# Minibinder mutations against a Rickettsia transpeptidase domain

The target was a penicillin-binding transpeptidase domain-containing protein from an unclassified Rickettsia.

Target sequence: MKKLILYLSIGLLFNTSSLADTKCFLAKENDKIIKQEGDCASRYTPCSTFKIAISLMGYEEGLLVDETHLELPFKEGYVDWLDRWKQPHNPTTWMQNSCVWYSQVLTQKLGMSKFKDYVVKFNYGNQNVLGDKGKNNGLTNSWLSSSLEISPEEQSVFLQNLIDNKLPINANSG

Starting binder: RSRRNLIIVIFLAVPPKSRKLAPILNPGKIRVVDDDLSDEEIEEIIEEAEEEGRERQRLMEELAEEQ

The two are predicted to dock like this:
């Protein structure tokens, strides 16, 4: 029984890591994994991390120009879960505050056809932008605990392609 | 020193009660650094990201329990 008691104690100590720690921590340097902990292969909802992809779409389409253009006013009916979202935002403050309604306004300006085409071009996770069953909300909500999912491994590939200028977004937007 | 790119992707465990709050909780985190970095600076960035992840996980679990 001594060995069994020891294993239970060791297991409890290591299990606090899985309860208190991140689900995945992935670090890559120059496209080489230098640290990986947890489950980095399963797909998860990208939530606010998807704003990187939306920003690329916005700049490619000319909706965004620089760090301060386009400034959008807050309007009644926009998602307002945080007080810091209830004010005007531009690309800089959108990123700083992870302002969900700014992302949603951009995808609405793109429309579903272009939005889906970019998600496919980026090979972004499961590429499922249909949104919640029966709600027709994919254009504005697919990345928010809904149909669109991507793994941290797939995120790292997308980001590496972005850094290396290998994403197919140099089409005649300029 | 040489120019190095560092990509960190973190995803936090969202408590089951809080899955609909994920957009507010921001369970995912990305850091991209493309700069002239020493080995020590890269190690510091990774350690800071690990500590940030642990703290955010703790805060997320606290918020889920307060519901």
């Amino acid at each position: 029984m001594k060995k069994l008691i020891l294993y239970l104690s060791i297991g409890l100590l290591f299990n606090t890591s899985s309860l208190a720690d991140t689900k995945c921590f992935l670090a890559k340097e120059n496209d080489k994994i230098i640290k990986q902990e947890g489950d980095c292969a399963s797909r998860y909802t990208p939530c606010s991390t998807f704003k990187i992809a939306i920003s690329l779409m916005g700049y490619e389409e000319g909706l965004l120009v620089d760090e301060t253009h386009l400034e959008l006013p807050f309007k009644e009916g926009y998602v307002d879960w945080l007080d810091r979202w209830k004010q005007p935002h531009n690309p800089t403050t959108w990123m700083q505050n992870s302002c969900v309604w700014y992302s949603q306004v951009l995808t609405q300006k793109l429309g579903m056809s272009k939005f889906k085409d970019y998600v496919v071009k980026f090979n972004y996770g499961n590429q499922n932008v249909l949104g919640d069953k029966g709600k027709n909300n994919g254009l504005t909500n697919s990345w928010l605990s809904s149909s669109l999912e991507i793994s941290p491994e797939e995120q790292s590939v997308f980001l590496q392609n972005l850094i290396d200028n290998k994403l197919p977004i140099n089409a005649n937007s300029g | 020193r040489s120019r190095r790119n560092l990509i960190i992707v973190i995803f936090l465990a969202v408590p089951p009660k809080s899955r609909k709050l994920a957009p507010i909780l921001n369970p995912g985190k990305i850091r991209v650094v493309d700069d002239d970095l020493s080995d020590e600076e890269i190690e510091e960035i990774i350690e800071e990201a690990e500590e940030e992840g642990r703290e955010r996980q703790r805060l997320m679990e606290e918020l889920a329990e307060e519901q």

All structures and outcomes were computed by a predictive model, and none was measured in an assay.

## Round 1: F11Q, I46V

Phe11, in the binder's first strand, made backbone hydrogen bonds with target Lys23 and Cys24 and lay against Lys23 and Tyr44. Ile46, in its second helix, touched target Phe25, Ala27 and Ile34. Per the model, the pair probably raised affinity, and it was carried forward. Gln11 preserved its predecessor's contacts, Val46 retained only Phe25, and binder Arg54 gained a salt bridge to target Asp21, which may have helped.

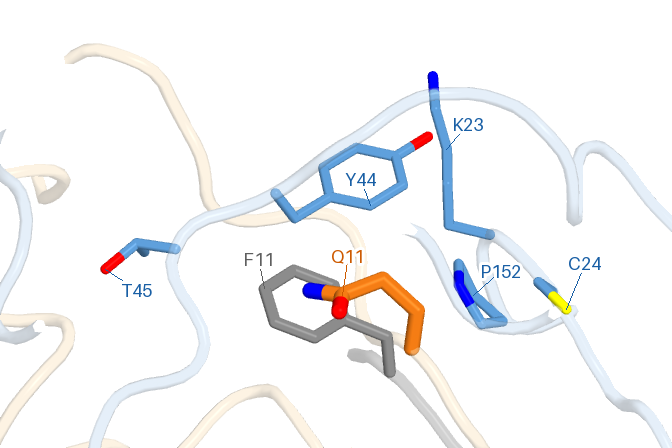
F11Q near target Lys23, Cys24 and Tyr44, with the old side chain gray, the new one orange and target residues blue. These views use one predicted model apiece and draw its polar contacts as dashes; some don't hold up in repeat predictions, and the text doesn't count them.

## Round 2: A22E, G28V, E61D

Ala22, in the binder's first helix, grazed target Cys47 and Ser145. Gly28, in its second strand, grazed target Thr49, and second-helix Glu61 had no lasting contact. Predicted engagement improved over the best design so far, and all three were kept. Glu22 met target Thr45 and hydrogen-bonded to Ser145, Val28 settled against Thr49, and Asp61 brushed Ala20. Larger side chains at 22 and 28 plausibly filled unused space.

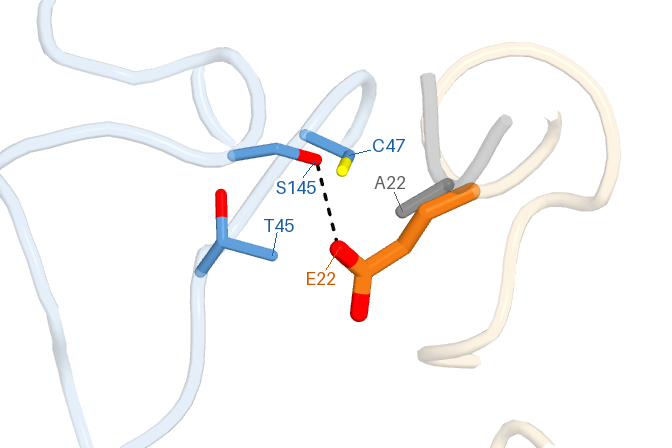
A22E near target Thr45, Cys47 and Ser145.

## Round 3: I10A, I24E

The binder's first-strand Ile10 rested on target Thr22 and Phe25, and its first-helix Ile24 on target Trp81. The expected effect on affinity was detrimental, and the variant was dropped. Ala10 only skimmed target Cys24 and Phe25, and Glu24 only Leu82. Losing both nonpolar contacts together may have been the cost.

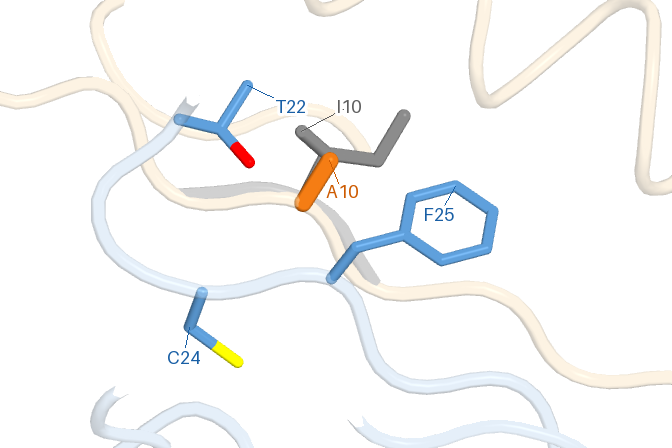
I10A near target Thr22, Cys24 and Phe25.

## Round 4: I7Q, V9Y, I42K, E50N

Binder Ile7 and Val9 paired through the backbone with target Lys28 and Leu26, their side chains lying along the target helix bearing Ser156. In the binder's second helix, Ile42 touched target Glu29, and Glu50 touched Phe25 and formed a salt bridge with Lys35. In brief, the prediction was far worse. The model could not place the binder reliably. Polar Gln7 and bulky Tyr9 may have fitted poorly against the target helix, although no mutation was isolated.

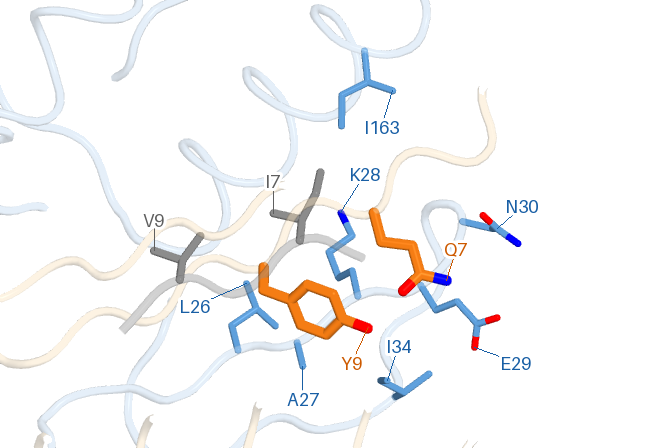
I7Q and V9Y laid onto the earlier pose, near target Leu26, Lys28 and Ile163.

## Round 5: N5Q, Q11M, L12Y

The binder's first-strand Asn5 hydrogen-bonded to target Asn30 and Gln160, Gln11 touched target Lys23, Tyr44 and Pro152, and loop residue Leu12 touched target Thr22. With these mutations, the binder was predicted to bind about as before, and they were not kept. Gln5 lost some bonding to Asn30, but the strand pairing survived and Met11 and Tyr12 retained their predecessors' partners, suggesting tolerant positions.

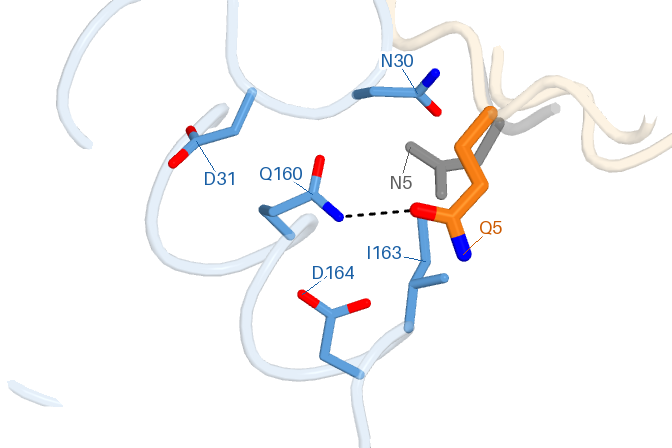
N5Q near target Asn30, Gln160 and Ile163.

## Round 6: I24E, N26P

Binder Ile24 touched target Trp81, and loop residue Asn26 hydrogen-bonded to target Ser48. Per the model, the pair probably left affinity unchanged, and it was set aside. Glu24 met target Leu82 and formed a salt bridge with Arg84, while binder Pro23 gained Leu82 and Trp85. These gains may have offset the lost hydrogen bonds to target Ser48 and Ser145.

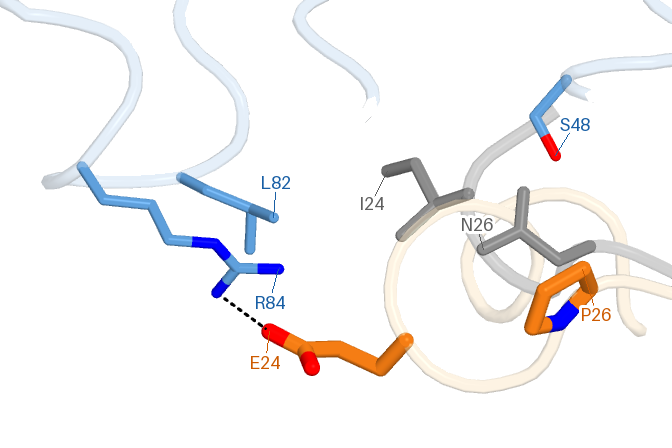
I24E and N26P near target Ser48, Leu82 and Arg84, with the old binder laid onto the new pose.

## Round 7: I42L, R54L, Q57E

Along the binder's second helix, Ile42 touched target Glu29, Arg54 now only brushed the loop around target Asp21, and Gln57 lay against Ala20, Asp21 and Thr22. Predicted engagement fell far below the best design so far. The binder shifted, Leu42 kept its contact, Leu54 had none, and Glu57 stayed beside target Asp21. Removing a positive charge and adding a negative one near that aspartate may have been unfavorable.

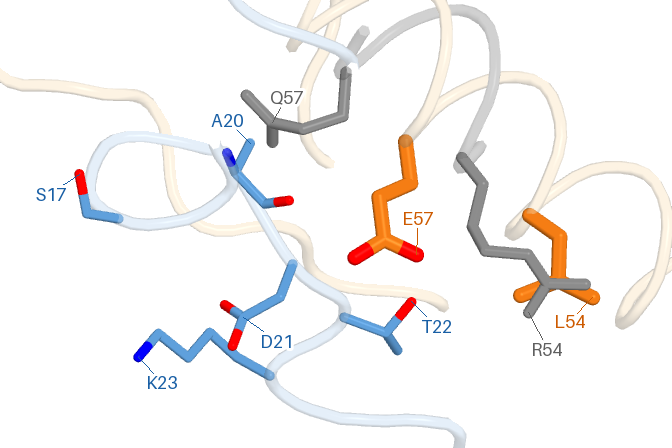
Q57E and R54L near target Ala20, Asp21 and Thr22.

## Round 8: Q11H, R58D

Binder Gln11 touched target Lys23, Tyr44 and Pro152, and second-helix Arg58 grazed target Ala20. The expected effect on affinity was unfavorable, and the pair was discarded. His11 kept the backbone bonds but lost Pro152, and Asp58 made no lasting contact. Added negative charge near the target's Asp21 loop was again a possible cause.

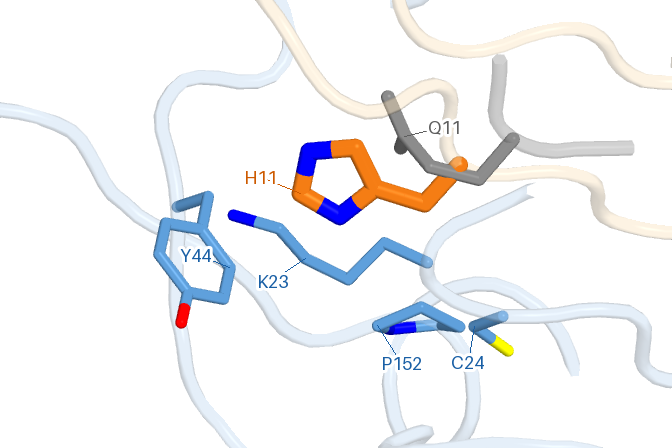
Q11H near target Lys23, Tyr44 and Pro152.

## Round 9: L6K, I24S, E50R

The binder's first-strand Leu6 skimmed target Lys28 and Ile34, Ile24 touched Trp81, and Glu50 paired with Lys35 close to the like-charged Glu37. In short, the modelled result was much worse. Ser24 lost contact, and Arg50 paired with target Glu37 while facing Lys35. The binder's strand slipped: Lys6 took over bonding to target Asn30 and reached Asp164, while Ile8 moved to Lys28. This change of register probably outweighed the new salt bridges.

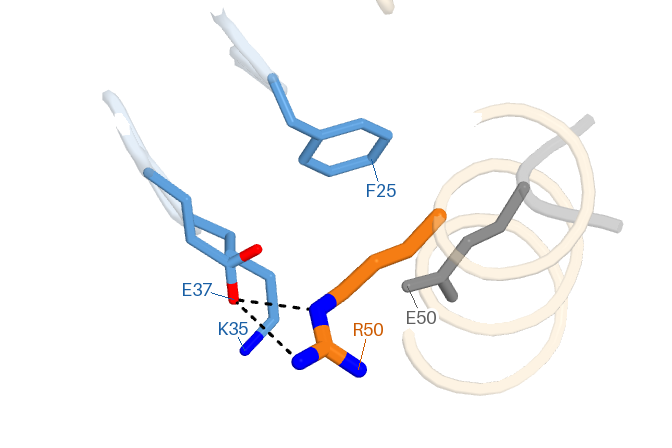
E50R near target Phe25, Lys35 and Glu37.

## Round 10: Q11M, A13G, E22M, I30P

Binder Gln11 and loop residue Ala13 both touched target Lys23, Glu22 bonded to Ser145, and second-strand Ile30 rested on Thr49 and Leu159. So mutated, the binder was predicted to bind far more loosely. Gly13 nearly lost Lys23, Met22 traded its hydrogen bond for contact with target Cys47, and Pro30 lost Thr49. Met11 kept its contacts and had been tolerated in round 5, which pointed to the others. Proline, lacking a backbone NH, may have disrupted the strand.

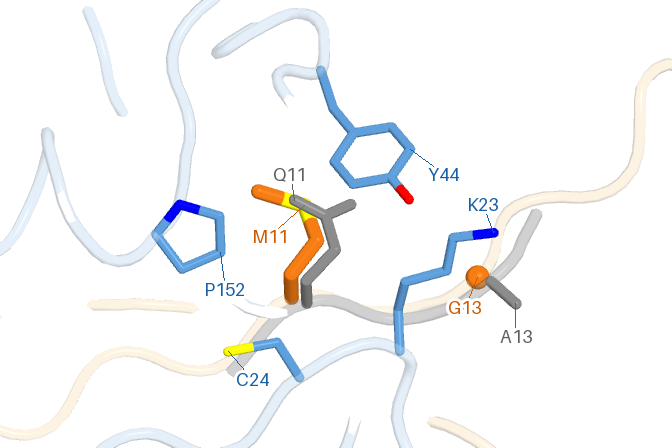
Q11M and A13G near target Lys23, Tyr44 and Pro152.

## Round 11: I10L, V32I

Binder Ile10 touched target Thr22 and Phe25, and second-strand Val32 touched target Leu159 and Ile163. Per the model, affinity probably stayed the same, and neither mutation was kept. Leu10 held both partners and Ile32 held Ile163, consistent with conservative hydrophobic exchanges.

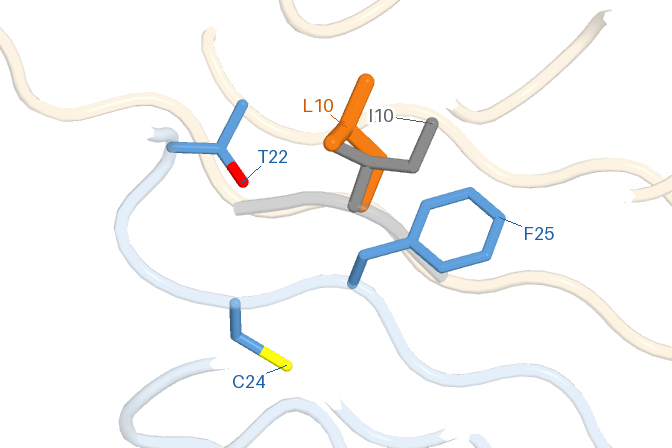
I10L near target Thr22, Cys24 and Phe25.

## Round 12: I7W, A49W, E50D, R54F

Binder Ile7 nestled against target Ser156, Leu159, Gln160 and Ile163. Second-helix Ala49 and Glu50 touched target Phe25, Glu50 also paired with Lys35, and Arg54 brushed the Asp21 loop. Predicted engagement was greatly reduced relative to the best design so far. No dependable arrangement of the complex emerged. Tryptophan may have been too large for position 7, position 49 or both.

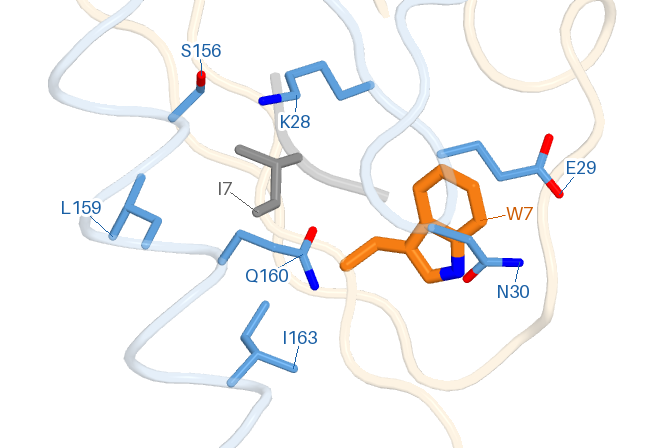
I7W laid onto the earlier pose, near target Ser156, Leu159, Gln160 and Ile163.

## Round 13: I7L, A13V

Binder Ile7 paired with target Lys28 and leaned on the Leu159 helix, while Ala13 touched target Lys23. The expected effect on affinity was strongly detrimental. The strand slipped, with binder Leu6 taking over target Asn30 and Leu7 merely grazing Lys28 and Ile34. Val13 only brushed target Thr22 and Lys23. Isoleucine's β-branched shape, which suits strands, may have held the register, though Val13 could also have contributed.

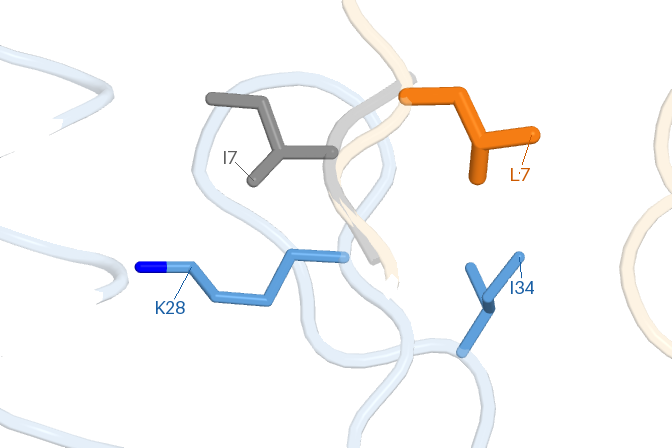
I7L near target Lys28 and Ile34, with the old binder laid onto the new pose.

## Round 14: N5L, I10A, Q11N, I42V

Binder Asn5 bonded to target Asn30 and Gln160, Ile10 touched Thr22 and Phe25, Gln11 paired with Lys23 and Cys24, and Ile42 touched Glu29. In a word, the prediction was worse. Leu5 could make no side-chain hydrogen bonds, Asn11 lost target Lys23 and Tyr44, and Ala10 and Val42 made only glancing contacts. Weakening both ends of the paired strand was a plausible cause.

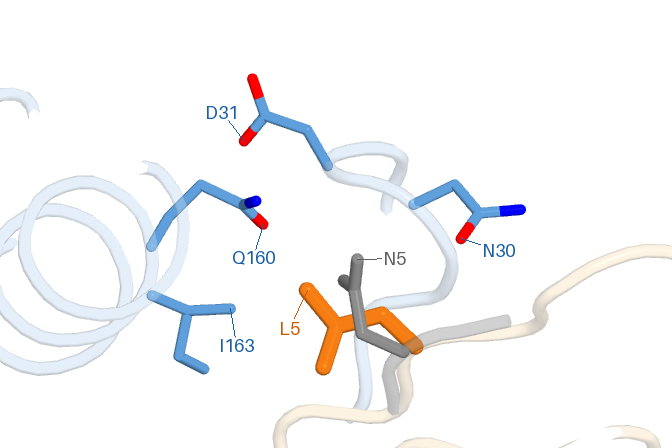
N5L near target Asn30, Gln160 and Ile163.

## Round 15: I10A, S18A, V32I, E47R

Binder Ile10 touched target Thr22 and Phe25, and Val32 touched Leu159 and Ile163. First-helix Ser18 and second-helix Glu47 had no persistent target contacts. With these mutations, the binder was predicted to bind more tightly, and all four were kept. Ala10 skimmed target Cys24 and Phe25, Ile32 held Ile163, and Ala18 and Arg47 remained out of contact. Binder Val28 gained target Pro46, and Val46 gained Ala27. Both gains had also appeared in round 3, so contacts did not explain the improvement.

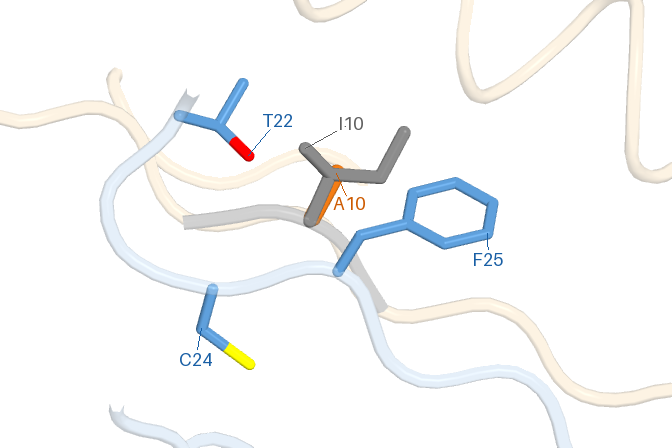
I10A near target Thr22, Cys24 and Phe25.

## Final design

The best design combined rounds 1, 2 and 15. It was predicted to bind far better than the start, with a confidently modelled interface.

Final binder: RSRRNLIIVAQLAVPPKARKLEPILNPVKIRIVDDDLSDEEIEEIVREAEEEGRERQRLMDELAEEQ

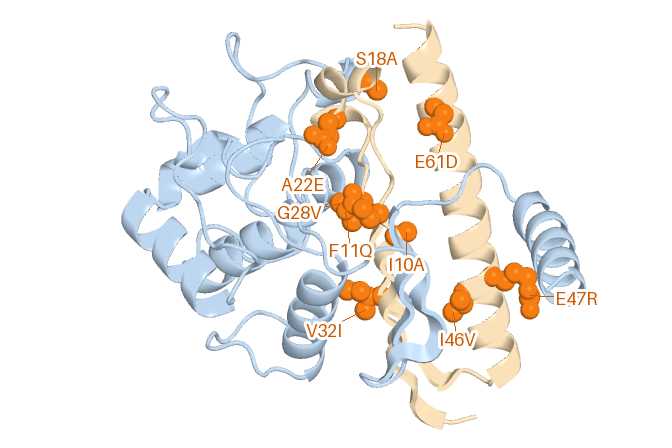
The final complex, with the target pale blue, the binder pale orange and side chains differing from the start as orange spheres.

## What the target wants

The predictions favored a binder strand held in register, with positions 5, 7, 9 and 11 pairing with target Asn30, Lys28, Leu26 and Lys23/Cys24. They favored β-branched Ile7 and Val9 against the neighboring target helix and a hydrogen-bonding amide at 5. Position 11 accepted glutamine or methionine, and position 10 did not need a large side chain.

Around this strand, the favored binder placed Glu22 by target Ser145, aliphatic residues at 28, 30 and 32 against target Thr49, Leu159 and Ile163, and small Val46 and Ala49 over target Phe25. Binder Glu50 and Arg54 complemented target Lys35 and Asp21.

The predictions disfavored variants that replaced binder Ile7 or Glu50, shifted the strand, put proline at 30, or added negative charge near target Asp21. Every round combined mutations, so these preferences remained inferences.